Student: The target is a thiol reductase thioredoxin from Cytophagales, possibly one domain of the full protein. Where does this 90-residue minibinder sit on it?

Target sequence: MIELAEDNLNEIIASNDKVMVQYGATWCGNCRVTKPKFKRMAGENEGIVFVYVDAEKLPNSRKLAEVNNLPTFAGFKNGSLVSQAAGNKTETITGILDEVTNN

Starting binder: SMEELERELEEVEKKYPNDIEKQAMAIYNILIKAKRLAENDEELKKKLRRMTERAMRIVRRIEKSGKYPGNQHIRVLRNFAKKILRKLAQ

Predicted starting complex, target first:
Amino acid sequence: MIELAEDNLNEIIASNDKVMVQYGATWCGNCRVTKPKFKRMAGENEGIVFVYVDAEKLPNSRKLAEVNNLPTFAGFKNGSLVSQAAGNKTETITGILDEVTNN
Amino acid sequence: SMEELERELEEVEKKYPNDIEKQAMAIYNILIKAKRLAENDEELKKKLRRMTERAMRIVRRIEKSGKYPGNQHIRVLRNFAKKILRKLAQ
Repeated sequence: MIELAEDNLNEIIASNDKVMVQYGATWCGNCRVTKPKFKRMAGENEGIVFVYVDAEKLPNSRKLAEVNNLPTFAGFKNGSLVSQAAGNKTETITGILDEVTNN
Repeated sequence: SMEELERELEEVEKKYPNDIEKQAMAIYNILIKAKRLAENDEELKKKLRRMTERAMRIVRRIEKSGKYPGNQHIRVLRNFAKKILRKLAQ
């Protein structure tokens, strides 16, 4: 799992065909619960790039999805957003992962 | 400045000798900044090419070691560096 330091999620999406993103913030309690789940999934899915984005610090990376609540999970395939959902359940994350890996 | 980024790239392996993931992301962030500076400057594009070729040598050395198979940080750096080189060749 990559913790994004520069506001450059667009370059990661452009250079990698399958990207999973968790949008979070330091004040977000649910994000602290979902972050280790997301990191574990990154280790289980080596063909997919998993990125953690602080949605408060990285506005250009945030606007690549519709981030209205935290955590928000977004899947990108071949440079395009294909699925997103807010929530703290594992099924929320795996549902997006399935959209990124299918077809 | 581009000169500062070149110095940072020359020092990155010494700065992170044992943390390959931090080393890879530091190189990646240097190249992101260098690409922005070089966007409309042919002389800076020559420097960008040399910096990116150096980054590729570091990536290849890490991959040849066999110690980090499938590492996402190395993959992200490699894919970005290849993209820069392809665009500069056009």

Tutor: Binder helices 2 and 4 cover the target's N-terminal stretch, Met1 to Asn16, and a neighboring patch between Ala42 and Phe50. Every structure and outcome here is computed, and none is measured.

Student: Explain what Lys33Arg does to binding.

Tutor: It leaves predicted binding about unchanged. Binder Lys33, on helix 2, forms a salt bridge with target Glu6, while arginine finds no lasting partner, which suggests the bridge contributes little. The starting design remains the incumbent, the best so far and the base for the next round.

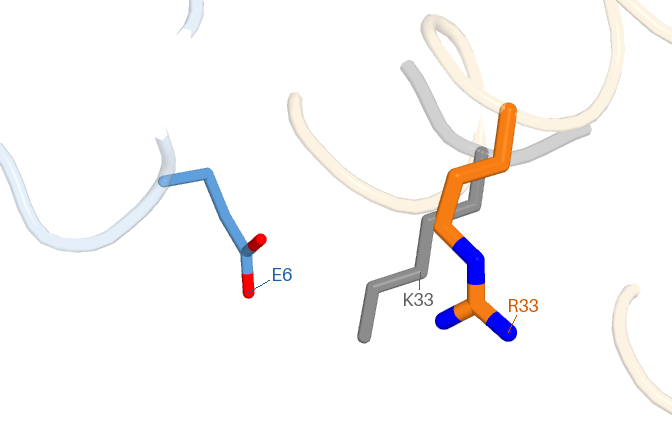
Lys33Arg beside target Glu6, with the old side chain gray, the new one orange and target residues blue. Throughout, dashed lines are the polar contacts of just the one model drawn; only those that persist from model to model count as bonds in the text.

Student: Is the Tyr28Arg + Phe80Lys variant a poorer binder than the incumbent?

Tutor: Yes, it is predicted to be far poorer. Binder Tyr28 on helix 2 grazes target Asn8, Glu11 and Ile12, and Phe80 on helix 4 rests against target Glu11. The variant cannot be placed reliably. Flexible, charged chains may be poor substitutes for broad rings here, though the two effects cannot be separated.

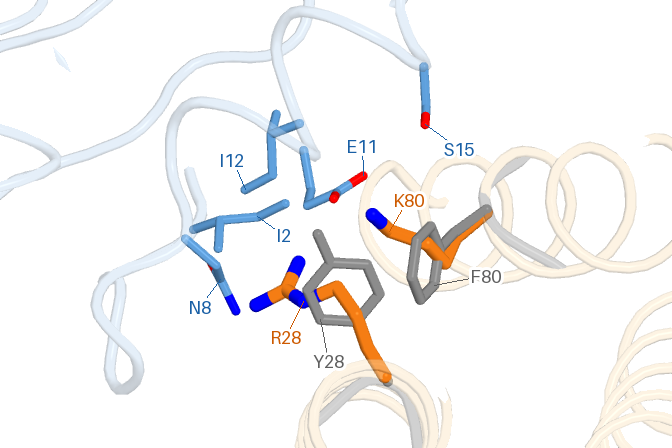
Tyr28Arg + Phe80Lys laid onto the incumbent's pose, with target Ile2, Asn8, Glu11, Ile12 and Ser15.

Student: If we introduce Gln72Ser + Asn79Gly, should we expect improvement?

Tutor: No, expect a steep decline. On binder helix 4, Gln72 hydrogen-bonds to the backbone of target Ala42, Ile48 and Phe50, while Asn79 touches target Ser15 and hydrogen-bonds to Asn16. With both amides gone, no convincing complex emerges. Serine may be too short, and glycine may destabilize the helix.

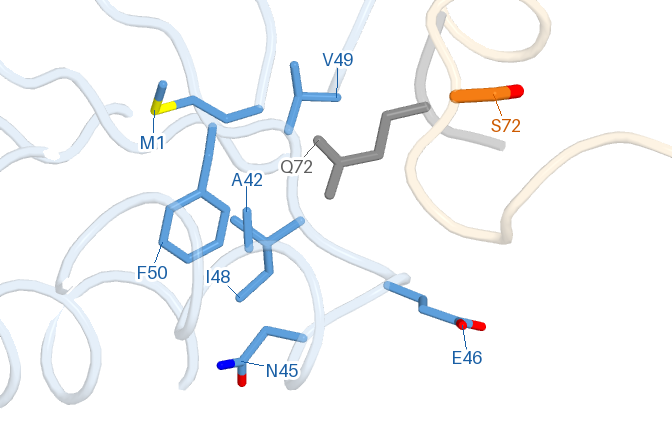
Gln72Ser laid onto the incumbent's pose, near target Ala42, Ile48, Val49 and Phe50.

Student: Before I put Ile20Val on the order sheet, does it hurt binding?

Tutor: No, it is predicted to be essentially neutral. Neither side chain at this helix 2 position stays in contact with the target. Binder Asn79 gains a hydrogen bond to the backbone of target Ser15, but the incumbent stands.

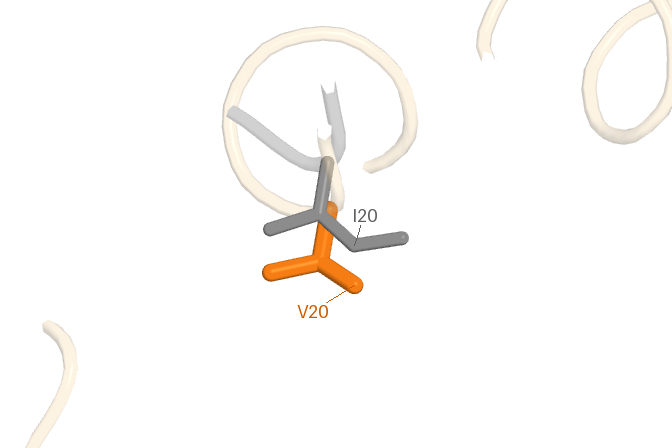
Ile20Val, with no target residue close enough to draw.

Student: Would Lys83Phe tighten or loosen the grip on the target?

Tutor: Tighten it, by prediction. Binder Lys83 on helix 4 pairs with target Glu11, whereas phenylalanine lies against target Ala14 and Ser15. Covering these small helical residues with a ring apparently outweighs losing that salt bridge, along with the links from binder Lys33 to target Glu6 and from binder Gln72 to target Ala42. Phe83 is carried forward.

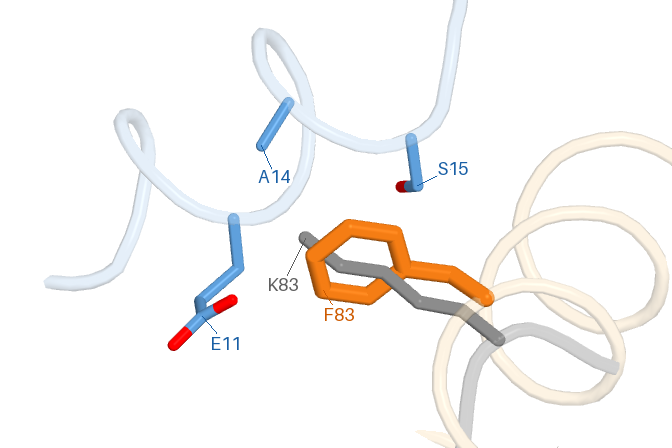
Lys83Phe with target Glu11, Ala14 and Ser15.

Student: Explain what Val76Ile does to binding.

Tutor: It severely impairs predicted binding. Binder Val76 on helix 4 nestles against target Ile2 and Val49, and with isoleucine the binder has no dependable placement. Both are hydrophobic and beta-branched, so the likely problem is a lack of room for the extra carbon.

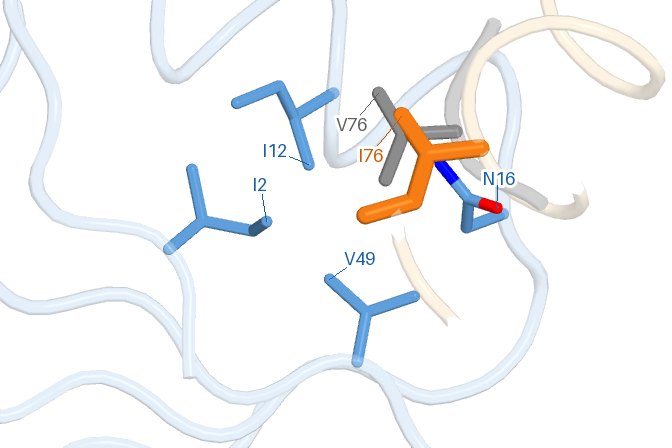
Val76Ile with target Ile2, Ile12, Asn16 and Val49.

Student: Is His73Val + Arg75Lys a poorer binder than the incumbent?

Tutor: Yes, much poorer in the predictions. On binder helix 4, His73 leans on target Ile2, and Arg75 hydrogen-bonds to the backbone of target Glu46. Valine removes a ring and lysine offers fewer hydrogen-bonding options, but the variant's position is too uncertain to say which matters.

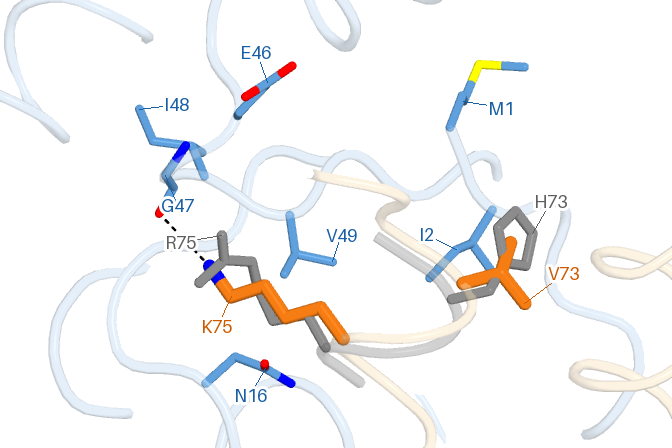
His73Val + Arg75Lys near target Ile2, Glu46, Gly47 and Val49.

Student: If we introduce Phe83Met, should the binder improve?

Tutor: No, expect a decline. Methionine still covers target Ala14 and Ser15, while binder Lys33 regains target Glu6 and binder Asn79 touches target Ser15. These contacts do not explain the loss. Perhaps a rigid ring suits this surface better than a flexible chain.

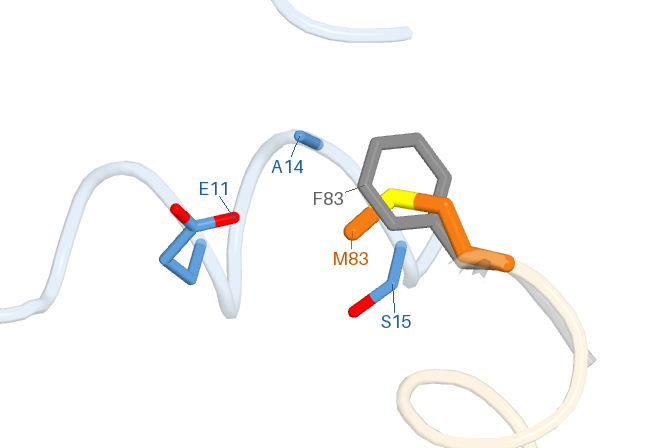
Phe83Met with target Glu11, Ala14 and Ser15.

Student: Before I order Gln72Lys + Val76Thr, does it hurt binding?

Tutor: Yes, predicted binding suffers badly. Binder Gln72 bonds to the backbone of target Ile48 and Phe50 and touches Val49, while binder Val76 meets target Ile2 and Val49. The variant has no trustworthy docking arrangement. Lysine cannot both donate and accept hydrogen bonds as an amide does, and threonine brings a hydroxyl to a greasy spot. Either could be responsible.

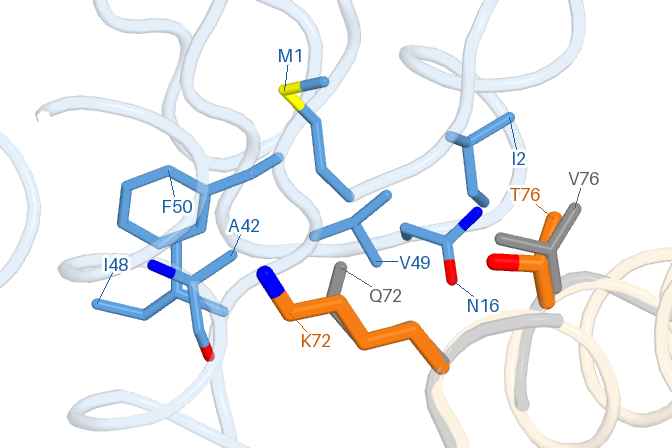
Gln72Lys + Val76Thr laid onto the incumbent's pose, near target Ile2, Ile48, Val49 and Phe50.

Student: Would Tyr28Phe + Lys33Arg tighten or loosen the grip?

Tutor: It is predicted to tighten it greatly. In the incumbent, Tyr28 touches and hydrogen-bonds to target Asn8. Phenylalanine, lacking the hydroxyl, settles against target Ile12 instead. Binder Arg33 forms a salt bridge with target Glu6 where Lys33 has no steady partner, and binder Phe80 gains contact with target Ser15.

Lys33Arg alone is neutral in the starting design, which points toward the new hydrophobic contact, but the background differs and Tyr28Phe is not tried alone. Both replacements join the incumbent.

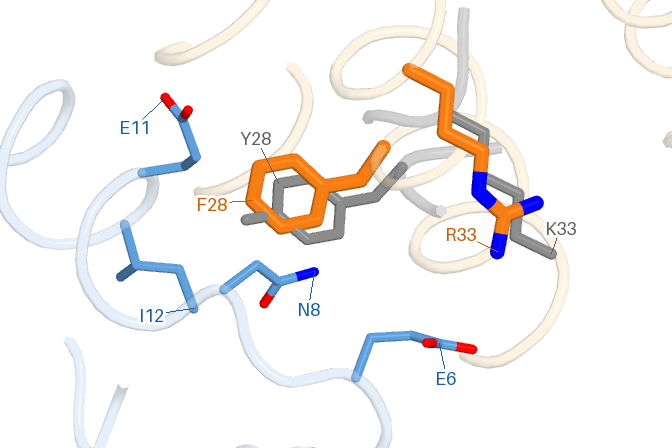
Tyr28Phe + Lys33Arg with target Glu6, Asn8, Glu11 and Ile12.

Student: Explain what Ile32Val does to binding.

Tutor: It enhances predicted binding. Both side chains on binder helix 2 meet target Asn8 and Glu11, and binder Gln72 loses its contact with target Val49, so the contacts offer no clear reason. The smaller residue may let the helix sit more comfortably. Val32 is kept.

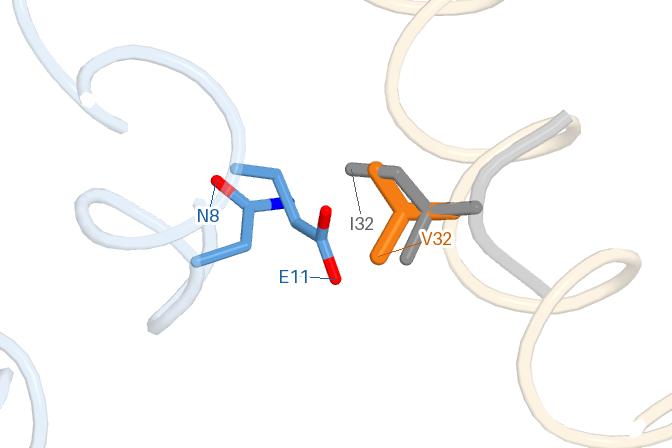
Ile32Val with target Asn8 and Glu11.

Student: Is Lys35Glu a poorer binder than the incumbent?

Tutor: No, it is predicted to be about equivalent. Binder Lys35 on helix 2 forms a salt bridge with target Glu11. Glutamate puts a like charge there, and binder Val32 loses touch with target Asn8. Water may screen these charges enough that neither attraction nor repulsion counts for much. The incumbent keeps Lys35.

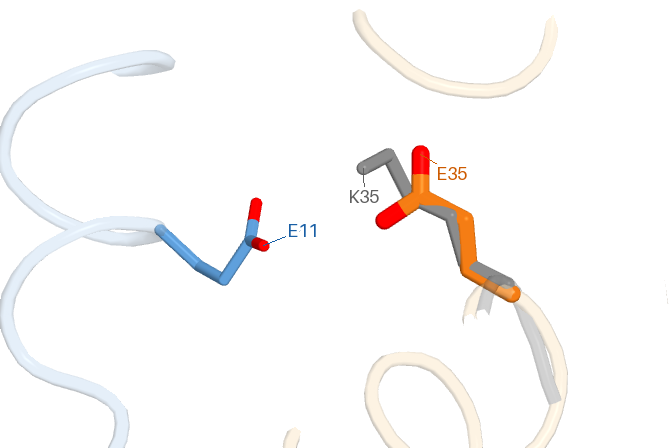
Lys35Glu with target Glu11.

Student: If we introduce Val32Ile + His73Asn, should we expect improvement?

Tutor: No, expect a large decline. Binder residue 32 keeps target Asn8 but loses Glu11, and Asn73 only brushes target Ile2, which the histidine ring rests against. Undoing the favorable Ile32Val probably costs something, and poorer coverage of Ile2 may add to it.

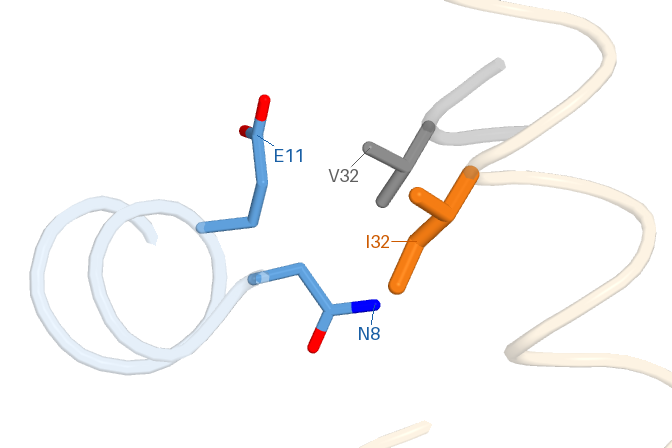
Val32Ile with target Asn8 and Glu11.

Student: Before Lys82Arg goes on the order sheet, does it hurt binding?

Tutor: No, the computed effect is essentially neutral. This helix 4 replacement preserves the charge, and neither residue steadily engages the target. The incumbent stays.

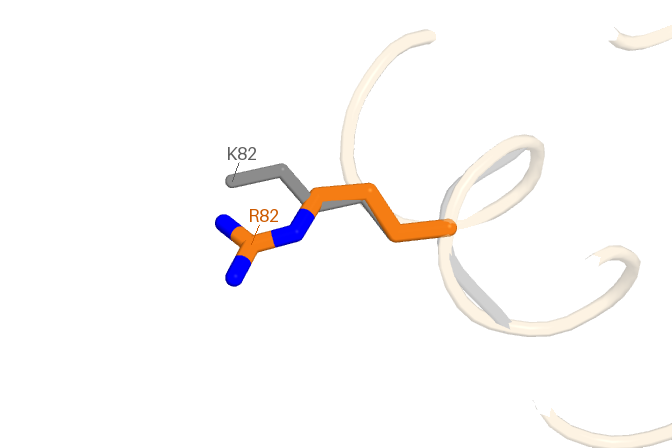
Lys82Arg, with no target residue near enough to show.

Student: Would Arg33His tighten or loosen the grip?

Tutor: Neither, according to the prediction. The binder's salt bridge to target Glu6 becomes a hydrogen bond, so a full positive charge seems unnecessary here. Arg33 is retained.

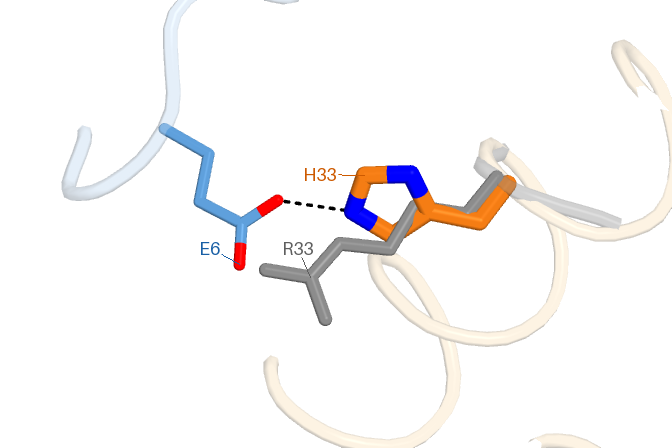
Arg33His with target Glu6.

Student: Explain what Arg75Ser does to binding.

Tutor: It leaves modelled binding much the same. The binder loses its hydrogen bond to the backbone of target Glu46, and serine merely skims target Asn16. That bond looks dispensable, which casts suspicion on His73Val in the earlier His73Val + Arg75Lys pair, without proving it. The incumbent is unchanged.

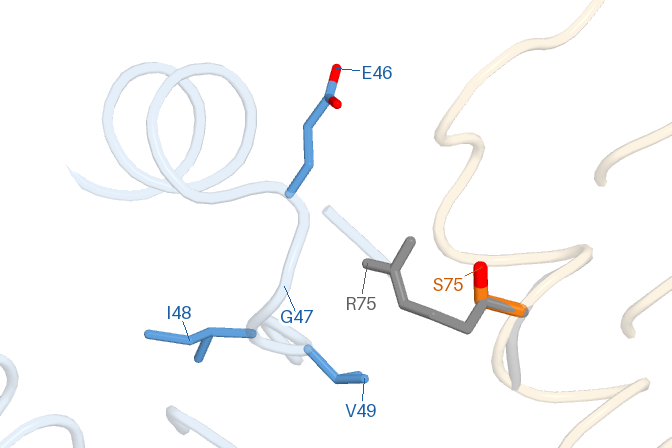
Arg75Ser with target Glu46, Gly47, Ile48 and Val49.

Student: Is Phe28Leu a poorer binder than the incumbent?

Tutor: Yes, it is predicted to be far poorer. Binder Phe28 lies against target Glu11 and Ile12, while leucine hardly reaches Ile12. Binder Val32, Arg33 and Arg36 gain contacts with target Glu6, but Val32 loses target Glu11. The hydrogen bonds from binder Asn29 to target Asn8 and from binder Gln72 to the target's Phe50 backbone also go. The ring's shape and reach seem to matter beyond hydrophobicity alone.

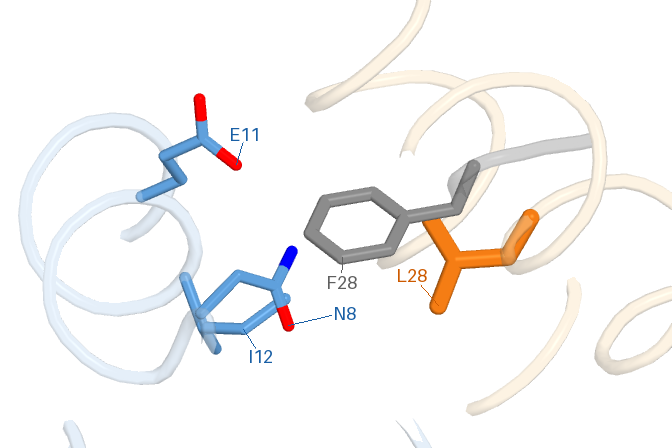
Phe28Leu with target Asn8, Glu11 and Ile12.

Student: Which design is best overall?

Tutor: The incumbent, carrying Tyr28Phe + Ile32Val + Lys33Arg + Lys83Phe. It is predicted to bind far better than the start, and its interface is modelled with confidence.

Final binder: SMEELERELEEVEKKYPNDIEKQAMAIFNILVRAKRLAENDEELKKKLRRMTERAMRIVRRIEKSGKYPGNQHIRVLRNFAKFILRKLAQ

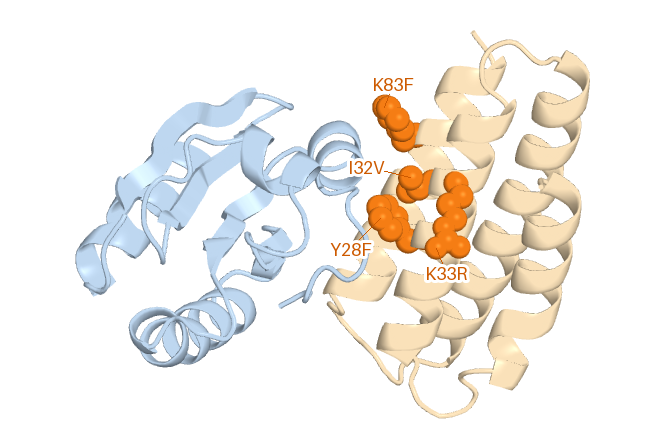
The final complex, with the target pale blue, the binder pale orange and side chains that differ from the start as orange spheres.

Student: What does this target want from a binder?

Tutor: The predictions favor closely fitted nonpolar side chains. That means phenylalanine at binder position 28 against target Glu11 and Ile12, and at 83 over target Ala14 and Ser15. They prefer valine to isoleucine at 32, beside target Asn8 and Glu11, and especially at 76, against target Ile2, Ile12 and Val49.

They also favor keeping the binder's amides, Gln72 for the target backbone and Asn79 for target Asn16, and its rings, His73 on target Ile2 and Phe80 on target Glu11 and Ser15, although that evidence comes from paired replacements. Binder Met25 and Asn29 make contacts too, but are untested.

Positive charge at binder positions 33, 35 and 75 appears negotiable. The things to avoid are flexible chains in place of the rings at 28 and 83, and extra bulk at 32 and 76.